# Substitutions in a nanobody against a DOMON-like protein

The target is a DOMON-like domain-containing protein from unclassified Gammaproteobacteria.

Target sequence: MSLPAATTLLCSYSLHGEVGRVLLSGPGDGHRADGLWRHTCFEAFIAAPGVPGYFEFNFSPTLAWAAYQFTDYRDGMAPASLTRAPGLQVRRSSEQLELTATVHLGGLTGLSEAPALRLALAAAIEDDRGRLSYWALEHPPGRPDFHHPESFTMELRRT

Starting nanobody, numbered sequentially along the chain: QVQLQESGGGLVQAGGSLRLSCTTSGLTSYRSSVSWFRQAPGEEREFVGAIDVYFGTADYADSVKGRFTISRDNAKNTFYLQMNSLKTEDTAVYYCAAVDFGFGVFADEYDYWGQGTQVTVSS

A model of the two together, with the target as the first chain:
Amino acid sequence: MSLPAATTLLCSYSLHGEVGRVLLSGPGDGHRADGLWRHTCFEAFIAAPGVPGYFEFNFSPTLAWAAYQFTDYRDGMAPASLTRAPGLQVRRSSEQLELTATVHLGGLTGLSEAPALRLALAAAIEDDRGRLSYWALEHPPGRPDFHHPESFTMELRRT
Amino acid sequence: QVQLQESGGGLVQAGGSLRLSCTTSGLTSYRSSVSWFRQAPGEEREFVGAIDVYFGTADYADSVKGRFTISRDNAKNTFYLQMNSLKTEDTAVYYCAAVDFGFGVFADEYDYWGQGTQVTVSS
């Protein structure tokens, strides 16, 4: 399957189990904020094959978000210039927390016209004692390193 | 190699103020954090507060909120713990700690530690 000529990417995250032990704050107002990874935070890393650099998106259950551009592995970090803020929605039940993020690819240098994209999805989860744990969809063997190129294990292709 | 050095400890009367400093080198990540912990005799180390190095956003233990403030210098190499309205219960050895990638309120989340500086609050 190839990506259609769409300019958006939908990222969905689902936590299952005793989600009441996960610290959440109330709904946010969609503001951009830094340092979201200090608390529960869903993350997407997006790159294009053959283009140096990548983007990191952070999505909070409070609806705050951040976006950064890196020019190389863990290097050259700067706030990403977006033409449109990501859209966030959160749903919570007693046993499940769901966050969906709509990411607009237009204006993202190197991504908007790439024939394929590579993705890594991750989360930092803060429990009711304040302990953070880190979760990855997939990563290279060994310790998780979400910025490492081998951690970008999903590929979406365009026509 | 990450290195940390605290300074500024001493004796102060209850109600007084004191500022501790932690000089750092070798932190490289935009997700680096510096924290303060304290340990009174016979007790476990207690989280005081932490600051993310790059953005300067801080979190504090409930016991010190409103009295203690963490800040940093412009070069992000020196971190300060300003302690106001000190109580005798604040008497402890204060430790600066750091991690090159992470943030948290537990001592085992920090890889690098200073030697500690004594703060004594007299009544």

All structures and binding effects described here were computed, and none were measured.

1. The first mutant combined F55N in CDR2 with F106L in CDR3. Phe55 had packed against the target's Asp34 and Tyr68, and Phe106 against its Arg129 and Arg131. Predicted affinity fell sharply, and the parent sequence was kept. No reliable binding pose emerged. Both substitutions removed an aromatic ring from the interface, a plausible cause, but their effects could not be separated.

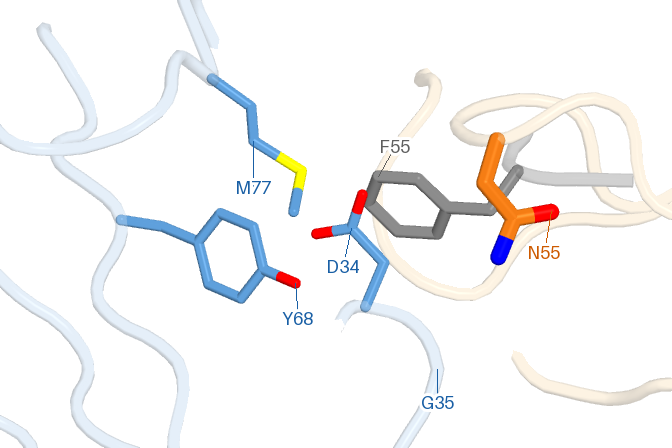
F55N near target Asp34, Gly35, Tyr68 and Met77, with the old side chain in gray, the new one in orange and the target's residues in blue. Throughout, dashed lines are the polar contacts of just the one model drawn; only those that persist from model to model count as bonds in the text.

2. G102Y put a large ring into CDR3, where the glycine had only grazed target Tyr134. The mutant was a poorer predicted binder and was dropped. Tyr102 packed against the target's Tyr134 and Arg143 and hydrogen-bonded to the backbone of its Pro144, while binder Phe101 reached target His147 and binder Asp111 paired with Arg143. These added contacts did not explain the loss. Perhaps the loop needed a backbone conformation that glycine adopts more easily.

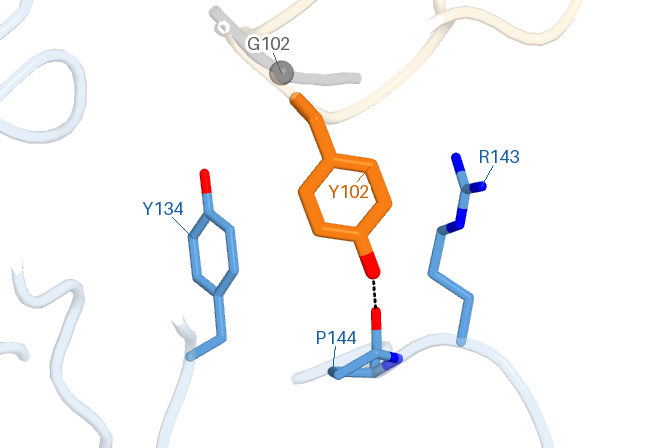
G102Y with target Tyr134, Arg143 and Pro144.

3. D52N in CDR2 was paired with F106L. Asp52 had packed against target Arg38 and formed a salt bridge with it, while Phe106 lay against target Arg129 and Arg131. Together the substitutions were predicted to weaken binding greatly, so the parent sequence stayed. The nanobody could not be placed with confidence. Asparagine keeps the shape of aspartate without its charge, which may have mattered beside an arginine. However, F106L was shared with mutant 1 and could have contributed to both losses.

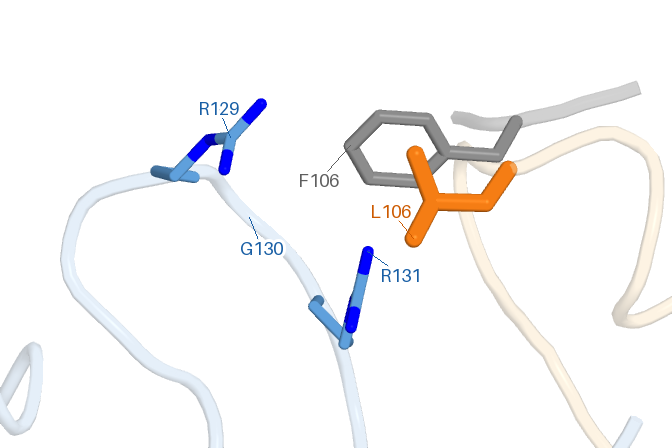
F106L beside target Arg129, Gly130 and Arg131.

4. This mutant carried S33R in CDR1 and Y54I in CDR2. Ser33 had made no persistent contact with the target, and Tyr54 had rested on target Met77. The pair was predicted to destabilize the complex severely and was not retained. There was no dependable pose to inspect. A long, positive side chain may have been hard to fit into an interface that included target Arg38, although the isoleucine could not be ruled out.

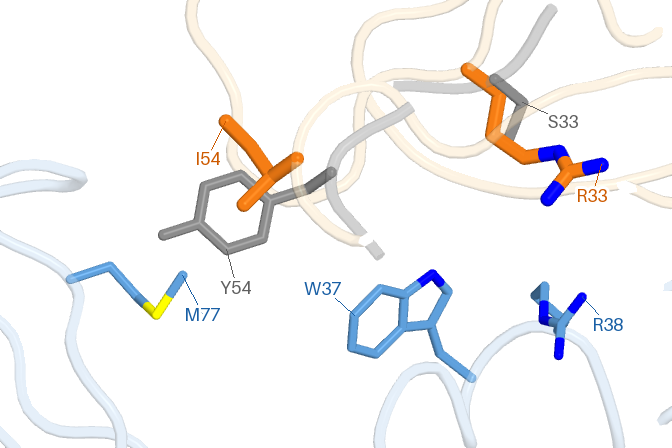
Y54I and S33R with target Trp37, Arg38 and Met77.

5. T57Q lengthened a polar CDR2 side chain that had packed against target Arg38. Predicted affinity rose, and the mutant became the parent sequence. Gln57 lay against the same arginine, so the contacts offered no obvious explanation. Glutamine reaches farther than threonine and ends in an amide that can donate and accept hydrogen bonds, which may have suited this polar patch.

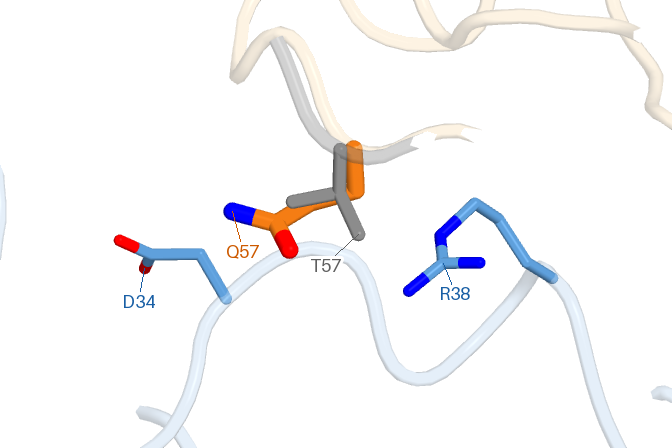
T57Q next to target Asp34 and Arg38.

6. The reversion Q57T was combined with V105G in CDR3. Gln57 had contacted target Arg38, and Val105 had sat against target Gly130. The result was a much poorer predicted binder, and Gln57 and Val105 stayed in place. Thr57 still touched Arg38, but Gly105 had no lasting contact. Binder Asp52 left target Trp37 and Arg38, binder Asp59 lost its salt bridge to Arg38, and binder Tyr30 and Phe55 gained packing on Trp37. The drop exceeded the gain in mutant 5, suggesting that the glycine added a cost of its own, possibly by loosening CDR3.

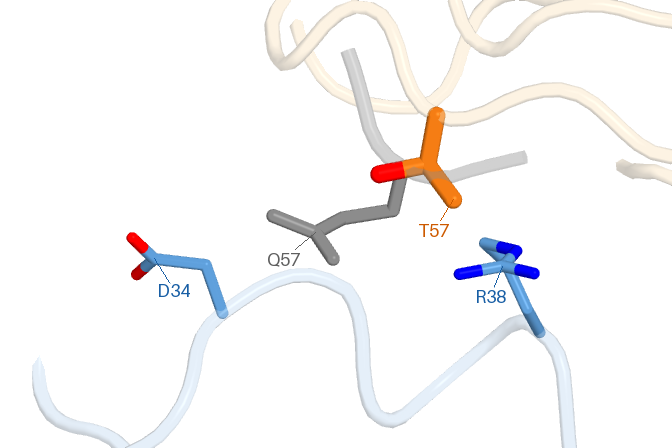
Q57T next to target Asp34 and Arg38.

7. D59Q and F101T altered CDR2 and CDR3, respectively. Asp59 had been seen in a salt bridge with target Arg38 and a hydrogen bond with target His39, whereas Phe101 had only brushed the target's Arg74, Tyr134 and Phe146. Predicted affinity fell steeply, leaving the parent sequence unchanged. Gln59 made no consistent contact, and Thr101 packed on Tyr134. Binder Val105 also lost target Gly130, and binder Glu109 lost its salt bridge to target Arg131. The missing charge may have mattered, or the Phe101 ring may have been supporting CDR3.

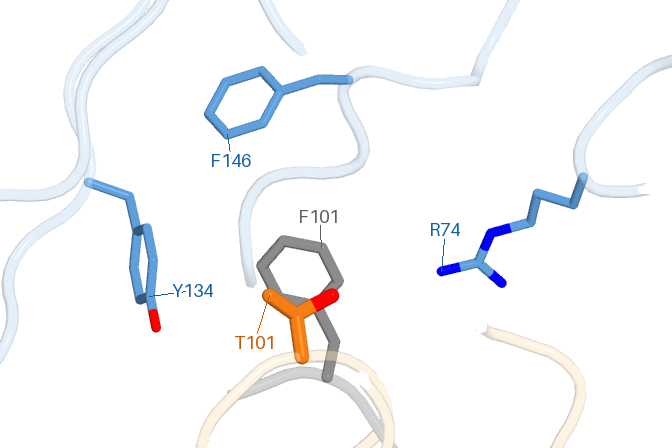
F101T among target Arg74, Tyr134 and Phe146.

8. Y54S shrank the residue lying on target Met77, while F103W enlarged a CDR3 ring that had packed against target Trp37 and Arg38. The combination was predicted to strengthen binding and became the new parent sequence. Ser54 made no regular contact, and Trp103 lay against Arg38 and target Leu132. Binder Tyr30 and Asp100 gained backbone hydrogen bonds with target Arg74, and Asp100 also formed a salt bridge with it. The broader indole may have bridged Arg38 and Leu132 better, though neither substitution was tested alone. Binder Asp52 and Asp59 both lost their salt bridges to Arg38, so those pairings appeared dispensable in this background.

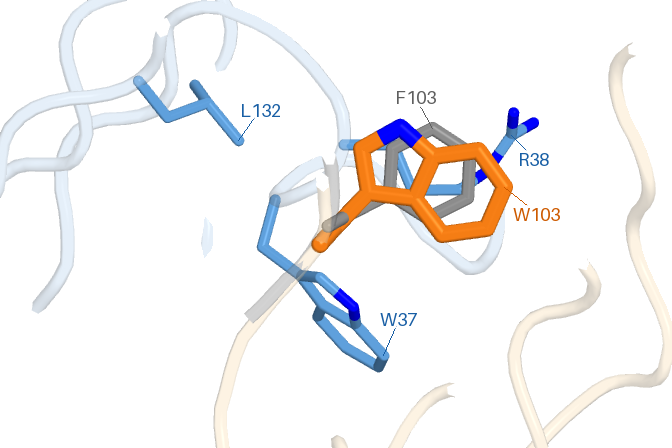
F103W with target Trp37, Arg38 and Leu132.

9. F55S and F106E replaced two rings with polar side chains. Phe55 had been nestled among the target's Asp34, Trp37, Tyr68 and Met77, and Phe106 had covered its Arg129 and Arg131. This mutant was predicted to destabilize the complex greatly and was discarded. Ser55 only skimmed target Asp34 and Gly35, and Glu106 packed on Arg131 without forming a salt bridge. Binder Asp52 re-engaged target Trp37 and Arg38, but the hydrogen bonds and salt bridge to target Arg74 disappeared. Serine was probably too small for its largely hydrophobic site, and the glutamate's charge seemed a poor exchange for a ring.

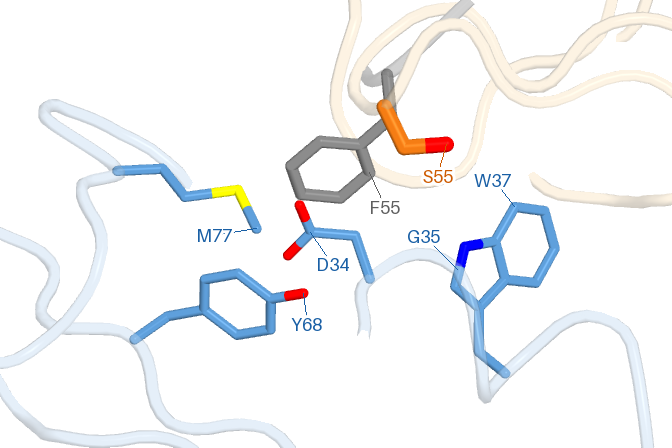
F55S with target Asp34, Gly35, Trp37, Tyr68 and Met77.

10. Y30L in CDR1 came with F55W. Tyr30 had hydrogen-bonded to target Glu56 and packed against it and the target's Phe70, Met77 and His147, besides making the backbone hydrogen bond with Arg74. Phe55 had occupied the neighboring site by target Trp37 and Tyr68. Predicted affinity fell a long way, and neither substitution was kept. No convincing pose was found. Leucine lacks the tyrosine's ring and hydroxyl, and tryptophan may have been too bulky at position 55. Either could have been responsible.

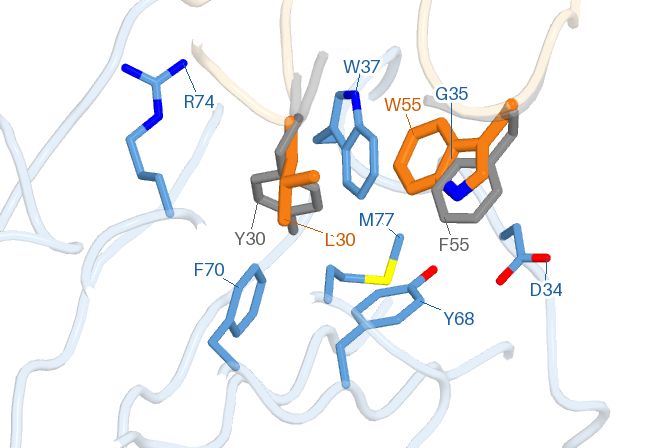
Y30L and F55W overlaid on the parent's pose, with target Asp34, Gly35, Trp37, Tyr68, Phe70, Arg74 and Met77.

11. F106P alone changed the residue lying across target Arg129 and Arg131. It was predicted to weaken binding, so Phe106 remained. Pro106 touched only Arg131. Binder Tyr30 gained packing on target Arg74 and a hydrogen bond to target His147, and binder Phe101 settled on target Tyr134, but the hydrogen bonds and salt bridge to Arg74 were lost. An aromatic face can lie along arginine side chains and interact with their positive charge, which probably favored phenylalanine here. Proline may also have strained the backbone.

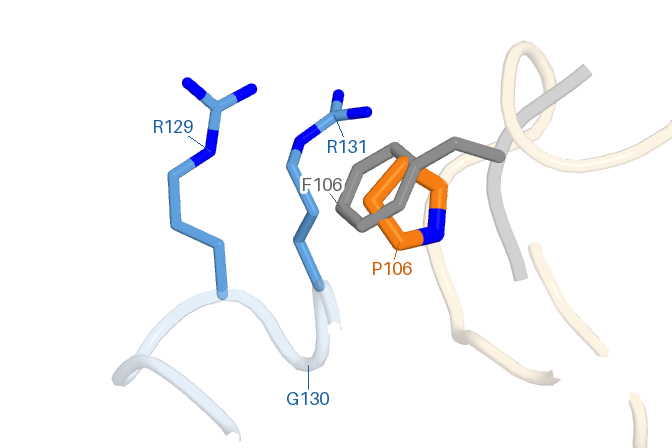
F106P beside target Arg129, Gly130 and Arg131.

12. Y30V put a short, branched side chain in place of the tyrosine that reached target Glu56, Phe70, Met77 and His147. The mutant was a poorer predicted binder, and the parent sequence stood. Val30 kept the hydrophobic contacts with Phe70 and Met77 but reached neither Glu56 nor His147. The backbone hydrogen bonds from binder residues 30 and 100 to target Arg74 also went. This single substitution suggested that the site favored the tyrosine's length and hydroxyl as well as its hydrophobic surface.

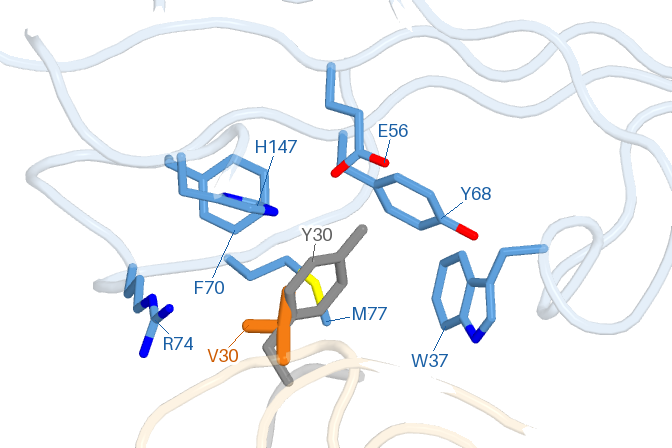
Y30V with target Trp37, Glu56, Tyr68, Phe70, Arg74, Met77 and His147.

13. T28Q in CDR1 was joined by F106W. Thr28 had hydrogen-bonded to target Arg74, and Phe106 had packed on target Arg129 and Arg131. Predicted affinity was essentially unchanged, and the parent sequence was retained. Trp106 covered both arginines and added a hydrogen bond to the Arg129 backbone, while Gln28 simply packed against Arg74. Binder Asp100 lost its salt bridge there, and binder Phe101 gained packing on target Tyr134. Position 106 seemed to accept another aromatic ring, although opposing effects of the two substitutions may have cancelled.

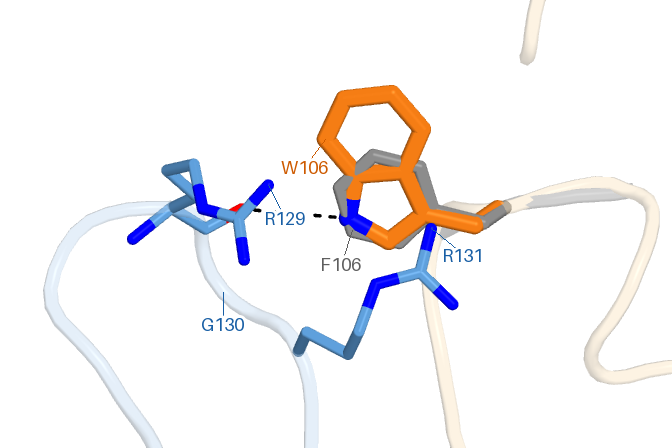
F106W beside target Arg129, Gly130 and Arg131.

14. Y30I and F106E changed both the tyrosine bonded to target Glu56 and the ring lying on target Arg129 and Arg131. The mutant was a far poorer predicted binder and was set aside. Its position on the target was too uncertain to assign contacts. Each position had already lost predicted affinity through a single nonaromatic substitution, so both changes may have contributed.

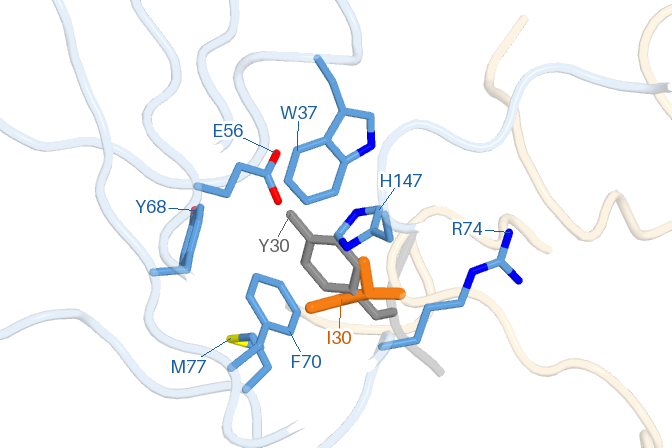
Y30I with target Trp37, Glu56, Tyr68, Phe70, Arg74, Met77 and His147.

15. S54K was combined with V105T. Ser54 had no stable partner on the target, and Val105 by now only grazed target Gly130. The pair was predicted to stabilize the complex and was carried forward. Lys54 packed against target Met77, presumably through its hydrocarbon chain, while Thr105 made no sustained contact. Binder Phe101 packed on target Tyr134, and the hydrogen bonds and salt bridge from binder Tyr30 and Asp100 to target Arg74 were lost. Renewed packing on Met77 may have helped, or threonine may have offered a more polar surface while keeping valine's branched shape. Their shares remained unresolved.

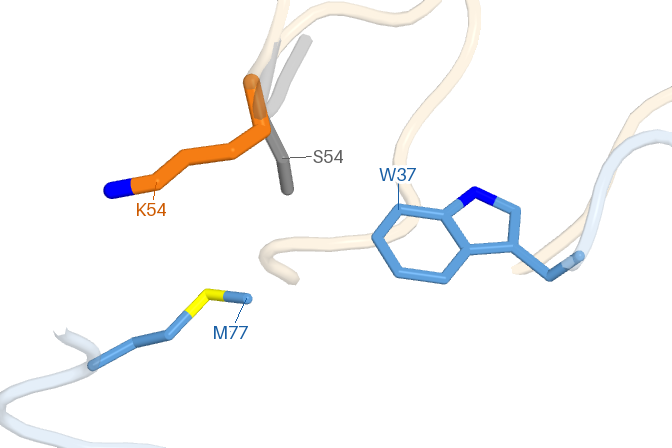
S54K near target Trp37 and Met77.

Mutant 15 was the best design overall. It differed from the start by Y54K, T57Q, F103W and V105T, and was a much better predicted binder with a confidently modelled interface.

Final sequence: QVQLQESGGGLVQAGGSLRLSCTTSGLTSYRSSVSWFRQAPGEEREFVGAIDVKFGQADYADSVKGRFTISRDNAKNTFYLQMNSLKTEDTAVYYCAAVDFGWGTFADEYDYWGQGTQVTVSS

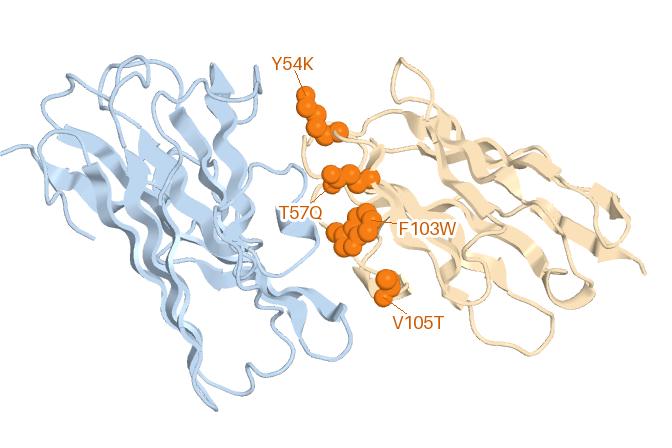
The final complex, with the target in pale blue, the nanobody in pale orange and the side chains that differ from the start as orange spheres.

The predictions favored an interface carried largely by the binder's aromatic side chains. These were tyrosine at 30, bonded to target Glu56 and packed on Trp37, Phe70 and Met77; phenylalanine at 55, against target Asp34, Trp37, Tyr68 and Met77; tryptophan at 103, against target Arg38 and Leu132; and phenylalanine, or perhaps tryptophan, at 106, across target Arg129 and Arg131. Glutamine was favored over threonine at binder position 57, and in the final model it hydrogen-bonded to target Arg38 and the Asp34 backbone. The best design also had Lys54 on target Met77 and Phe101 on target Tyr134. Salt bridges from binder Arg31 to target Glu43 and Glu56, and from binder Asp108 to target Arg131, were present at both start and finish, though never tested by substitution.

The predictions argued against nonaromatic residues at binder positions 30 and 106 and against tyrosine in place of Gly102. With less certainty, since these came in pairs, they also disfavored replacing Phe55, Asp52, Asp59 or Phe101, or introducing Arg33, Ile54 or Gly105. Salt bridges to target Arg38 and Arg74 came and went without consistently tracking predicted affinity, so keeping the aromatic packing appeared to matter more than adding contacts.